The target was an Rrf2 family transcriptional regulator from Bacillales.

Target sequence: MGSNSHFTIALHILSRIEMEHDKSQPYISSELIARSVNTHAVFIRRILSALNKAGLVEVRRGGVNGGWILAKSAEDITLLDVYDAVEEKPLNGLHHSEPNRACPIGRGIQPALYKYYESAEAAFRHDLAKTTLATLVAETLEHAAKE

Starting minibinder: MSEEEIKKQAKFYKKKGKNLDEKERKRLLKLLKKFAERLNDPKVPSEVKELIRIAIIILIQAIETKEDAKEALEIFKKAGVRAYLFAALEKKAK

Predicted structure:
Amino acid sequence: MGSNSHFTIALHILSRIEMEHDKSQPYISSELIARSVNTHAVFIRRILSALNKAGLVEVRRGGVNGGWILAKSAEDITLLDVYDAVEEKPLNGLHHSEPNRACPIGRGIQPALYKYYESAEAAFRHDLAKTTLATLVAETLEHAAKE
Amino acid sequence: MSEEEIKKQAKFYKKKGKNLDEKERKRLLKLLKKFAERLNDPKVPSEVKELIRIAIIILIQAIETKEDAKEALEIFKKAGVRAYLFAALEKKAK
């Protein structure tokens, strides 16, 4: 559970933006987001940049009227969209260097694993595609309301 | 409505759960309308709006019937509330 996943932080960022976003103050600063996540603003801005490149957020410059908003409705953003925007590598990695091919295990293990890793990755992606950011925010606030 | 009154209303419906009489159900819907309208009021401080958002989630949990859930959805449409509030209500309307 001690994951340093950019995915979890990205979901927190987007949820905070969605909750703050109303007609009177639609933009939220990276500093306010960083306080919610309880981390450094520089790290938050790096993740926001990745989300912006993926078309999930927009930035507006301009002091008190500047900040970040969602680029599309929270009901049109899946958890998978966020995962793809901020995670750099697949769930499971293969060896960094080629295994020893003089050993039958060494020459056979990666091709054998690829099929299983591909299947697991597909199932993971399918599951994340079922849930929207809007649903996640609603569930997050339901848990908060229980305290 | 003050921060303390918002908290009082939320606490009342949280404690009652789905044990509301007819008058309490009608008042719940009126309260949802008032809270939704205040989210769009620029004179309401951000801190109060945060409290109102949590209060709305609590009030939604107290909705008992699909009919009331659909009425609350219409209230939210008129007020122009955010998608996550619709998502919470849609669970109740099913």

All structures and binding effects here were computed, and none was tested experimentally.

Round 1 changed the binder's proline 42 to leucine, in a loop, and glutamate 50 to aspartate, in helix 3. The starting design had no reliable placement on the target, so neither had known contacts. Once both swaps were in, the predicted interaction weakened. The variant could not be placed reliably either, leaving no contacts to explain the drop.

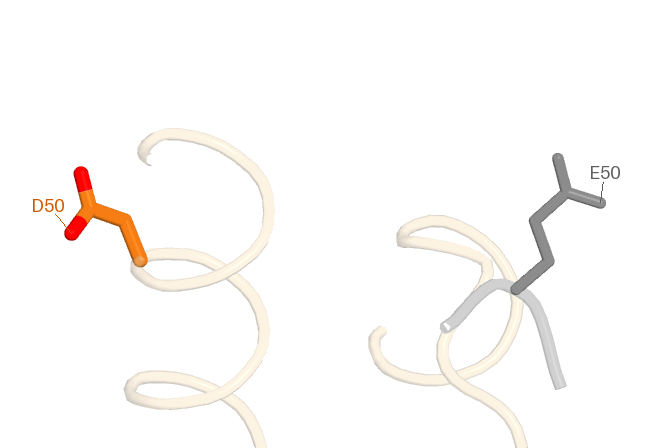
Glutamate 50 to aspartate, with the old binder laid onto the new pose, the old side chain gray, the new one orange, and no target residue (otherwise blue) near enough to draw. In every panel, a dashed line is a polar contact in that particular model; a bond that most other predictions lack is treated as absent in the text.

Round 2 went back to the start and changed alanine 83 to valine in helix 5, again with no known contacts. The model put affinity far higher than before. The binder now had a well-defined position, with its Val83 against the target's Ala74. A slightly larger nonpolar side chain probably filled a shallow space there. This became the best design so far.

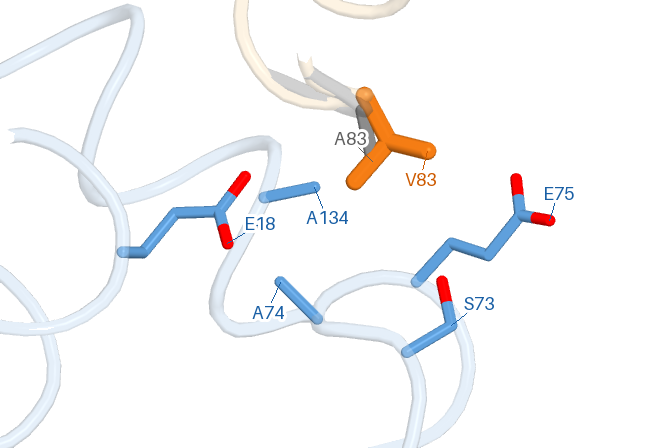
Alanine 83 to valine, with target Glu18, Ser73, Ala74, Glu75 and Ala134.

Round 3 changed asparagine 40 to valine in helix 2 and arginine 82 to lysine in a loop. The binder's Asn40 had rested against target Lys23, while its Arg82 lay against target Glu18 and His21, making a salt bridge to the first and a hydrogen bond to the second. The pair strongly disfavored predicted binding, and the placement became uncertain. Lysine keeps the charge but lacks arginine's flat, hydrogen-bonding tip, which may have mattered, though the valine could also have been responsible.

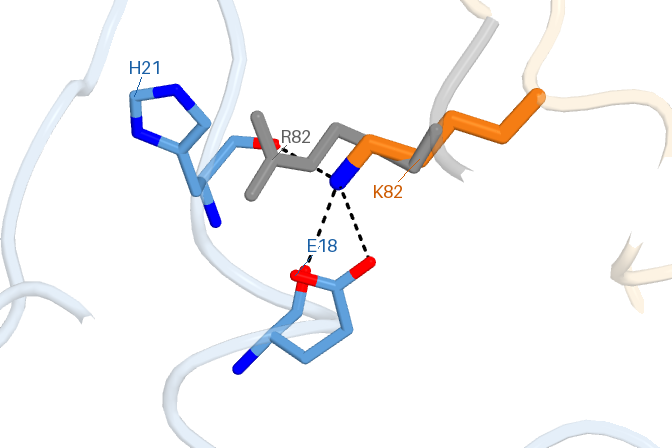
Arginine 82 to lysine, with target Glu18 and His21.

Round 4 changed glutamate 50 to glutamine and isoleucine 57 to lysine, both in helix 3. The glutamate had formed a salt bridge with target Arg16 while sitting near the like-charged Glu20, and the isoleucine had touched target Leu141 and Glu142. This binder was predicted to fall far short of the best design so far, and it had no dependable pose. Losing the salt bridge or putting a charge against a leucine could each account for that.

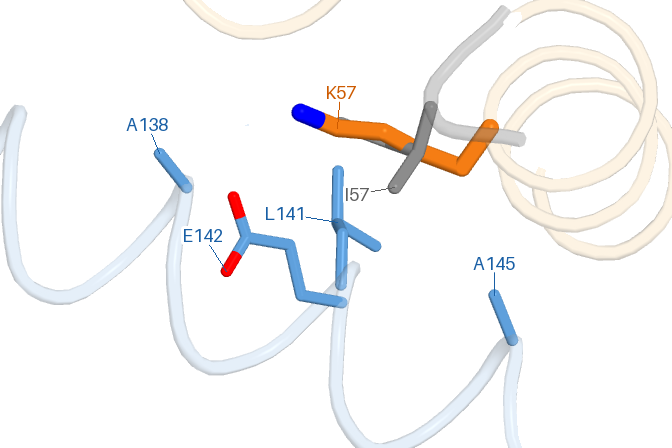
Isoleucine 57 to lysine, with target Ala138, Leu141, Glu142 and Ala145.

Round 5 changed valine 83 to leucine, at the contact with target Ala74. Edited this way, the binder was expected to bind much less strongly, and the model could no longer place it. Since valine had beaten alanine, the likely reading was a pocket with room for a little extra bulk but not for leucine's longer reach.

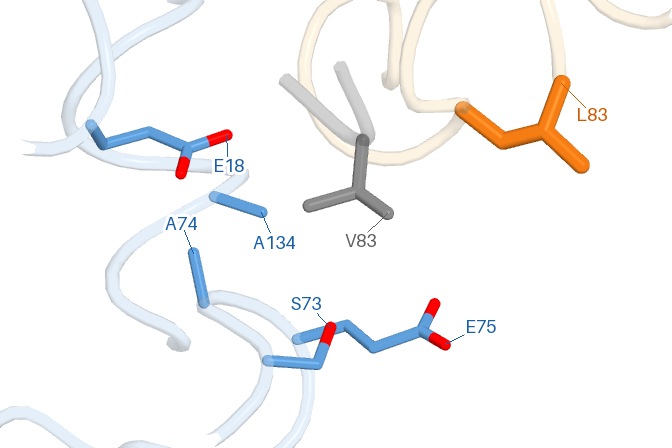
Valine 83 to leucine, laid onto the earlier pose, with target Glu18, Ser73, Ala74, Glu75 and Ala134.

Round 6 changed tyrosine 84 to leucine in helix 5. The ring had nestled among target Glu18, Met19, Ala134, Val137 and Leu141. With leucine introduced, the modeled interaction weakened sharply and the defined pose disappeared. Leucine is hydrophobic too, but it probably could not span this broad, largely nonpolar patch as the ring had.

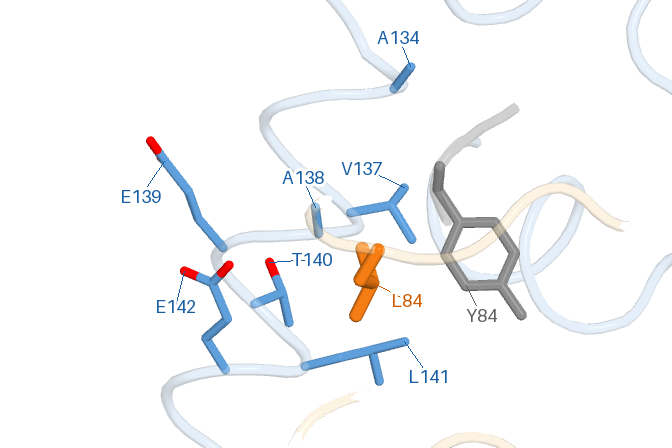
Tyrosine 84 to leucine, laid onto the earlier pose, with target residues including Ala134, Val137, Ala138 and Leu141.

Round 7 changed arginine 53 to leucine in helix 3. The arginine had leaned on target Met19 and hydrogen bonded to its backbone. The model left affinity about where it was. Leucine touched target Met19 and His21, while the binder's Tyr84 gained a hydrogen bond to the Met19 backbone and its Arg82 traded the His21 hydrogen bond for one to the Glu18 backbone. Gains and losses seemed to cancel, and the arginine stayed.

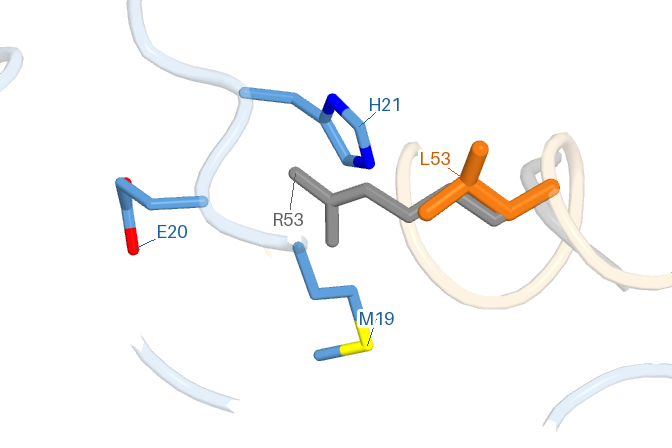
Arginine 53 to leucine, with target Met19, Glu20 and His21.

Round 8 changed glutamine 61 to methionine in helix 3 and valine 83 to proline. The glutamine had only grazed target Glu142, and the valine had sat against target Ala74. Together the swaps favored predicted binding. Methionine lay along target Glu142 and Lys146, whose side chains offer nonpolar stems, and proline lightly touched target Glu18, Ser73, Ala74, Glu75 and Ala134. The binder's Tyr84 gained a backbone hydrogen bond to Glu18, though its Lys91 lost contact with target Glu139. Either methionine's packing or proline's compact fit near the start of a helix may have helped, and both were carried forward.

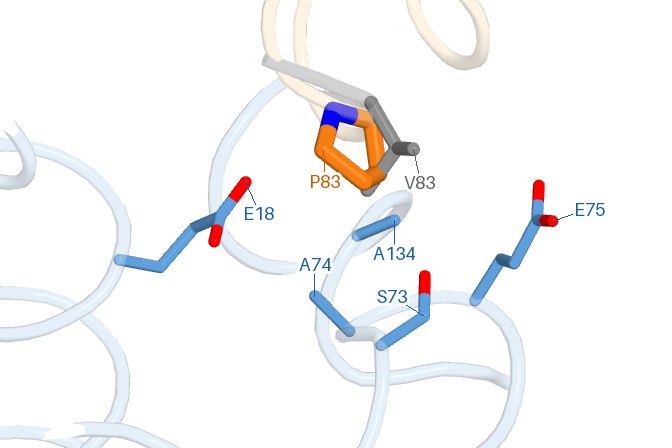
Valine 83 to proline, with target Glu18, Ser73, Ala74, Glu75 and Ala134.

Round 9 changed serine 46 to lysine in helix 3 and phenylalanine 86 to leucine in helix 5. Neither old residue had touched the target consistently. The binder bearing both outperformed the best design so far in the model, and replaced it. Its Lys46 formed a salt bridge with target Glu20, while its Leu86 still made no lasting contact. The new charge pair was the more obvious explanation, but the swaps were not tested apart.

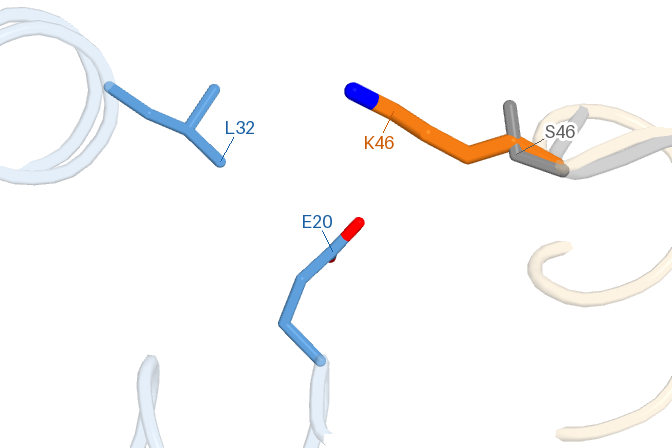
Serine 46 to lysine, with target Glu20 and Leu32.

Round 10 changed arginine 53 to tyrosine and alanine 88 to leucine. The arginine had held target Met19 and its backbone, and the alanine, in helix 5, had brushed target Ala138 and Glu142. So edited, the binder was expected to bind far less strongly, and its position became unclear. Leucine had been tolerated at 53, so losing arginine seemed an insufficient explanation. The rigid ring or the added bulk at 88 may have crowded the interface.

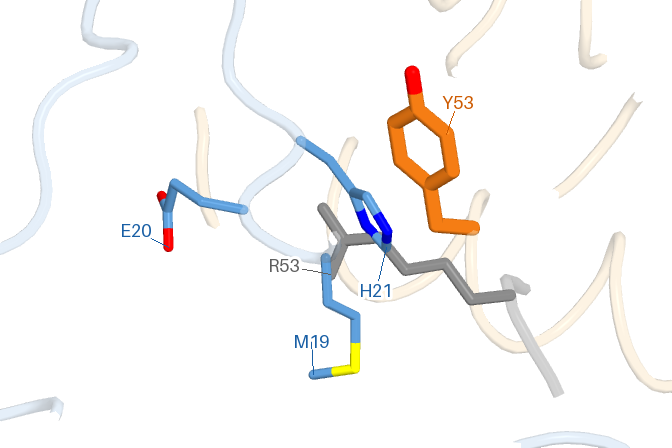
Arginine 53 to tyrosine, with target Met19, Glu20 and His21.

Round 11 changed lysine 14 to arginine in helix 1 and leucine 39 to glutamate in helix 2. The lysine had hydrogen bonded to the backbone of target Ala145 and rested on Lys146, while the leucine had just reached target Asp22. Once these were introduced, the predicted interaction weakened. Arginine only skimmed target Ala145 and Glu147, and glutamate made no stable contact. The binder's Arg53 gained a hydrogen bond to the target's His21 backbone, but its Arg82 and Tyr84 lost some of their hold on Glu18 and Met19. The lost lysine contacts or repulsion from Asp22 may have shifted the binder.

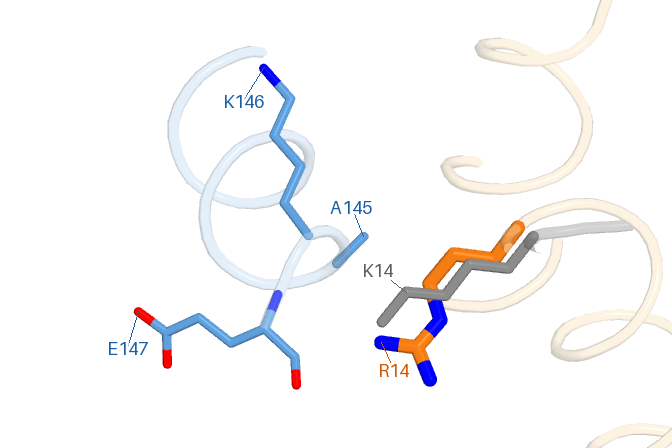
Lysine 14 to arginine, with target Ala145, Lys146 and Glu147.

Round 12 changed arginine 82 to glutamate, reversing the charge of the residue that had gripped target Glu18 and His21. The model put affinity far lower than before. Glutamate made only glancing contact with those two, and the binder's Arg53 and Tyr84 lost their hydrogen bonds to target Met19 and Glu18. Turning a salt bridge into a meeting of two acids probably loosened this whole region.

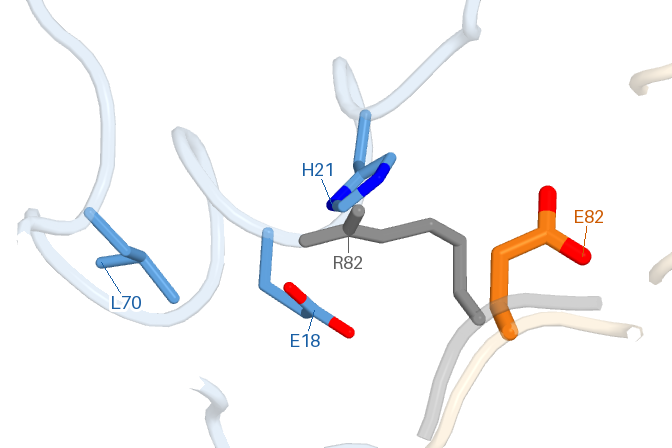
Arginine 82 to glutamate, with target Glu18, His21 and Leu70.

Round 13 changed lysine 49 to asparagine in helix 3 and proline 83 to phenylalanine. The lysine had formed a salt bridge with target Asp22, and the proline had sat lightly in the pocket around target Ala74. The pair heavily disfavored modeled binding, and no trustworthy pose emerged. Phenylalanine was plausibly too large for a site that had not accepted leucine, although the missing salt bridge could have contributed.

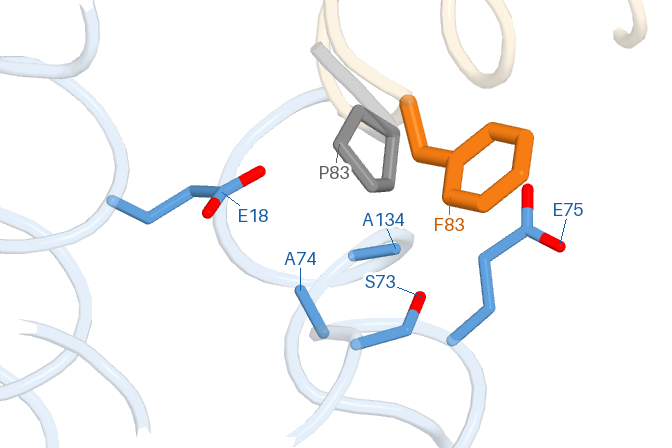
Proline 83 to phenylalanine, with target Glu18, Ser73, Ala74, Glu75 and Ala134.

Round 14 changed arginine 53 to leucine and tyrosine 84 to tryptophan. Both had touched target Met19, and the tyrosine had also contacted target Glu18, Ala134, Val137 and Leu141. This binder was predicted to perform far below the best design so far. Tryptophan reached target Ala138 but lost Met19, leucine scarcely met target Met19 and His21, and the binder's Arg82 lost its packing against Glu18 and hydrogen bond to His21. Because the leucine swap alone had been neutral in an earlier design, suspicion fell on the larger ring displacing its neighbors.

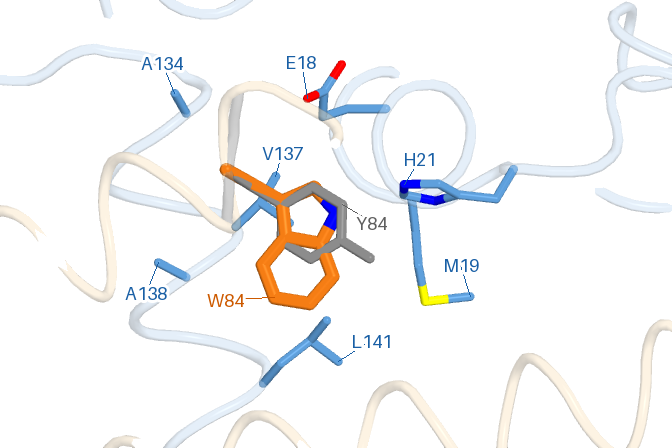
Tyrosine 84 to tryptophan, with target Glu18, Met19, His21, Ala134, Val137, Ala138 and Leu141.

Round 15 changed isoleucine 58 to lysine in helix 3, where it had rested on target Ala145. With this swap, the binder was expected to bind about as strongly. Lysine kept that contact, presumably through its hydrocarbon stem, and the binder's Lys14 added a hydrogen bond to the target's Lys146 backbone. With no clear gain, isoleucine stayed.

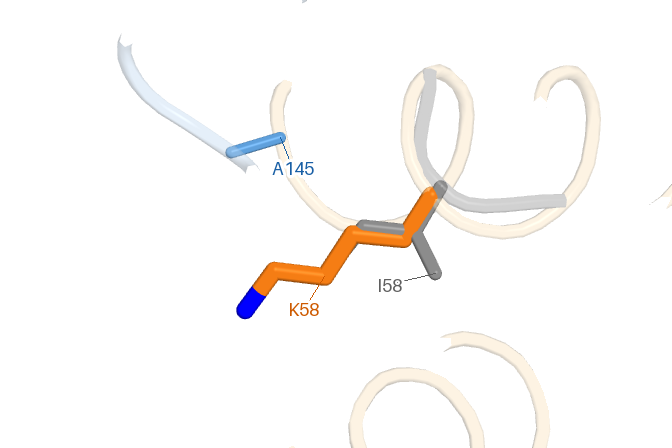
Isoleucine 58 to lysine, with target Ala145.

Round 16 changed arginine 82 to lysine and lysine 91 to glutamate in helix 5. The old residues had formed salt bridges with target Glu18 and Glu142, respectively. Once both swaps were made, the computed interaction weakened greatly. The binder's Lys82 kept the salt bridge and the hydrogen bond to target His21, but its Glu91 made no lasting contact and its Tyr84 lost the backbone hydrogen bond to Glu18. Reversing the charge opposite Glu142 was a plausible cause, though lysine at 82 had now appeared in two poor variants without being tested alone.

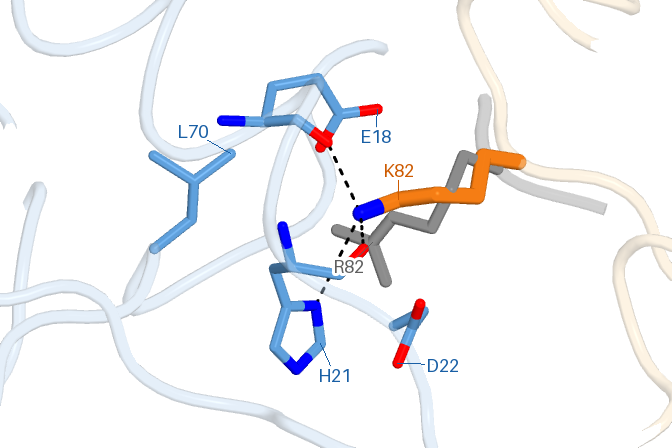
Arginine 82 to lysine, with target Glu18, His21, Asp22 and Leu70.

Round 17 changed proline 42 to valine and lysine 46 to arginine. The proline had grazed target Ser24, and the lysine had paired with target Glu20. The model left affinity roughly unchanged. Valine sat more fully against Ser24 and arginine preserved the salt bridge, suggesting that either positive side chain could serve at 46. Neither swap was kept.

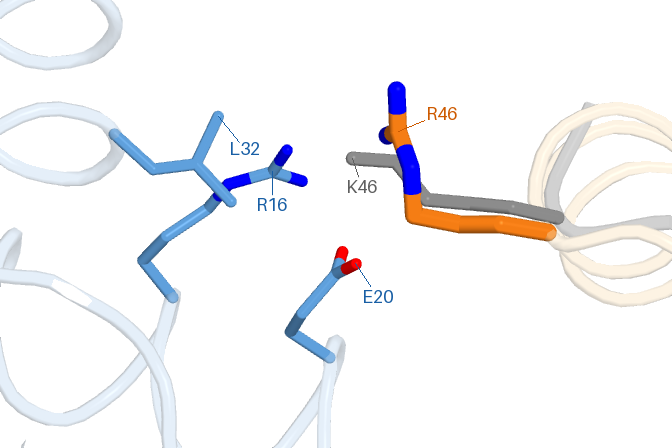
Lysine 46 to arginine, with target Arg16, Glu20 and Leu32.

The overall best was the round 9 design, which was predicted to bind far better than the start and had a confidently modeled interface. It carried serine 46 to lysine, glutamine 61 to methionine, alanine 83 to proline (by way of valine) and phenylalanine 86 to leucine.

Final sequence: MSEEEIKKQAKFYKKKGKNLDEKERKRLLKLLKKFAERLNDPKVPKEVKELIRIAIIILIMAIETKEDAKEALEIFKKAGVRPYLLAALEKKAK

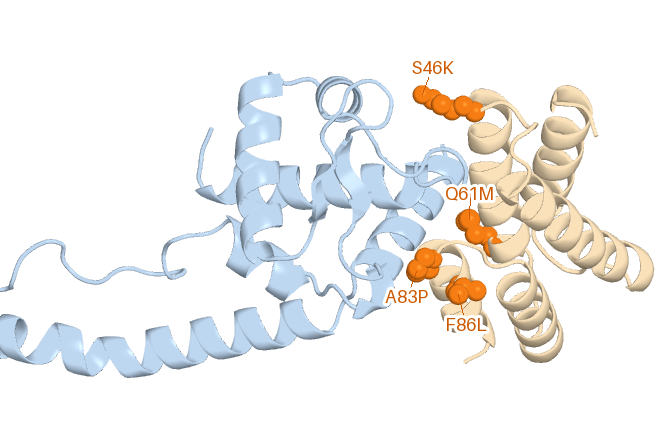
The final complex, with the target pale blue, the binder pale orange and side chains differing from the start as orange spheres.

For this target, the predictions favored a closely fitted nonpolar center. Binder position 84 did best with tyrosine across target Met19, Ala134, Val137 and Leu141, and position 83 with a compact valine or proline beside target Ala74. The binder's Ile57, Met61 and Ala87 extended the packing along the target's last helix, with its Lys14 hydrogen bonding at the far end. Positions 53 and 58 were more forgiving, accepting leucine and lysine, respectively.

Around that center, the predictions favored positive charges facing the target's acids: arginine at binder position 82 for Glu18, lysine or arginine at 46 for Glu20, lysine at 49 for Asp22, and lysine at 91 for Glu142. The clearest things to avoid were an acid at 82 and leucine at 83 or 84. From paired swaps, and so less certainly, the predictions also argued against phenylalanine at 83, tryptophan at 84, lysine at 57 or 82, extra bulk at 88 and an acid at 91.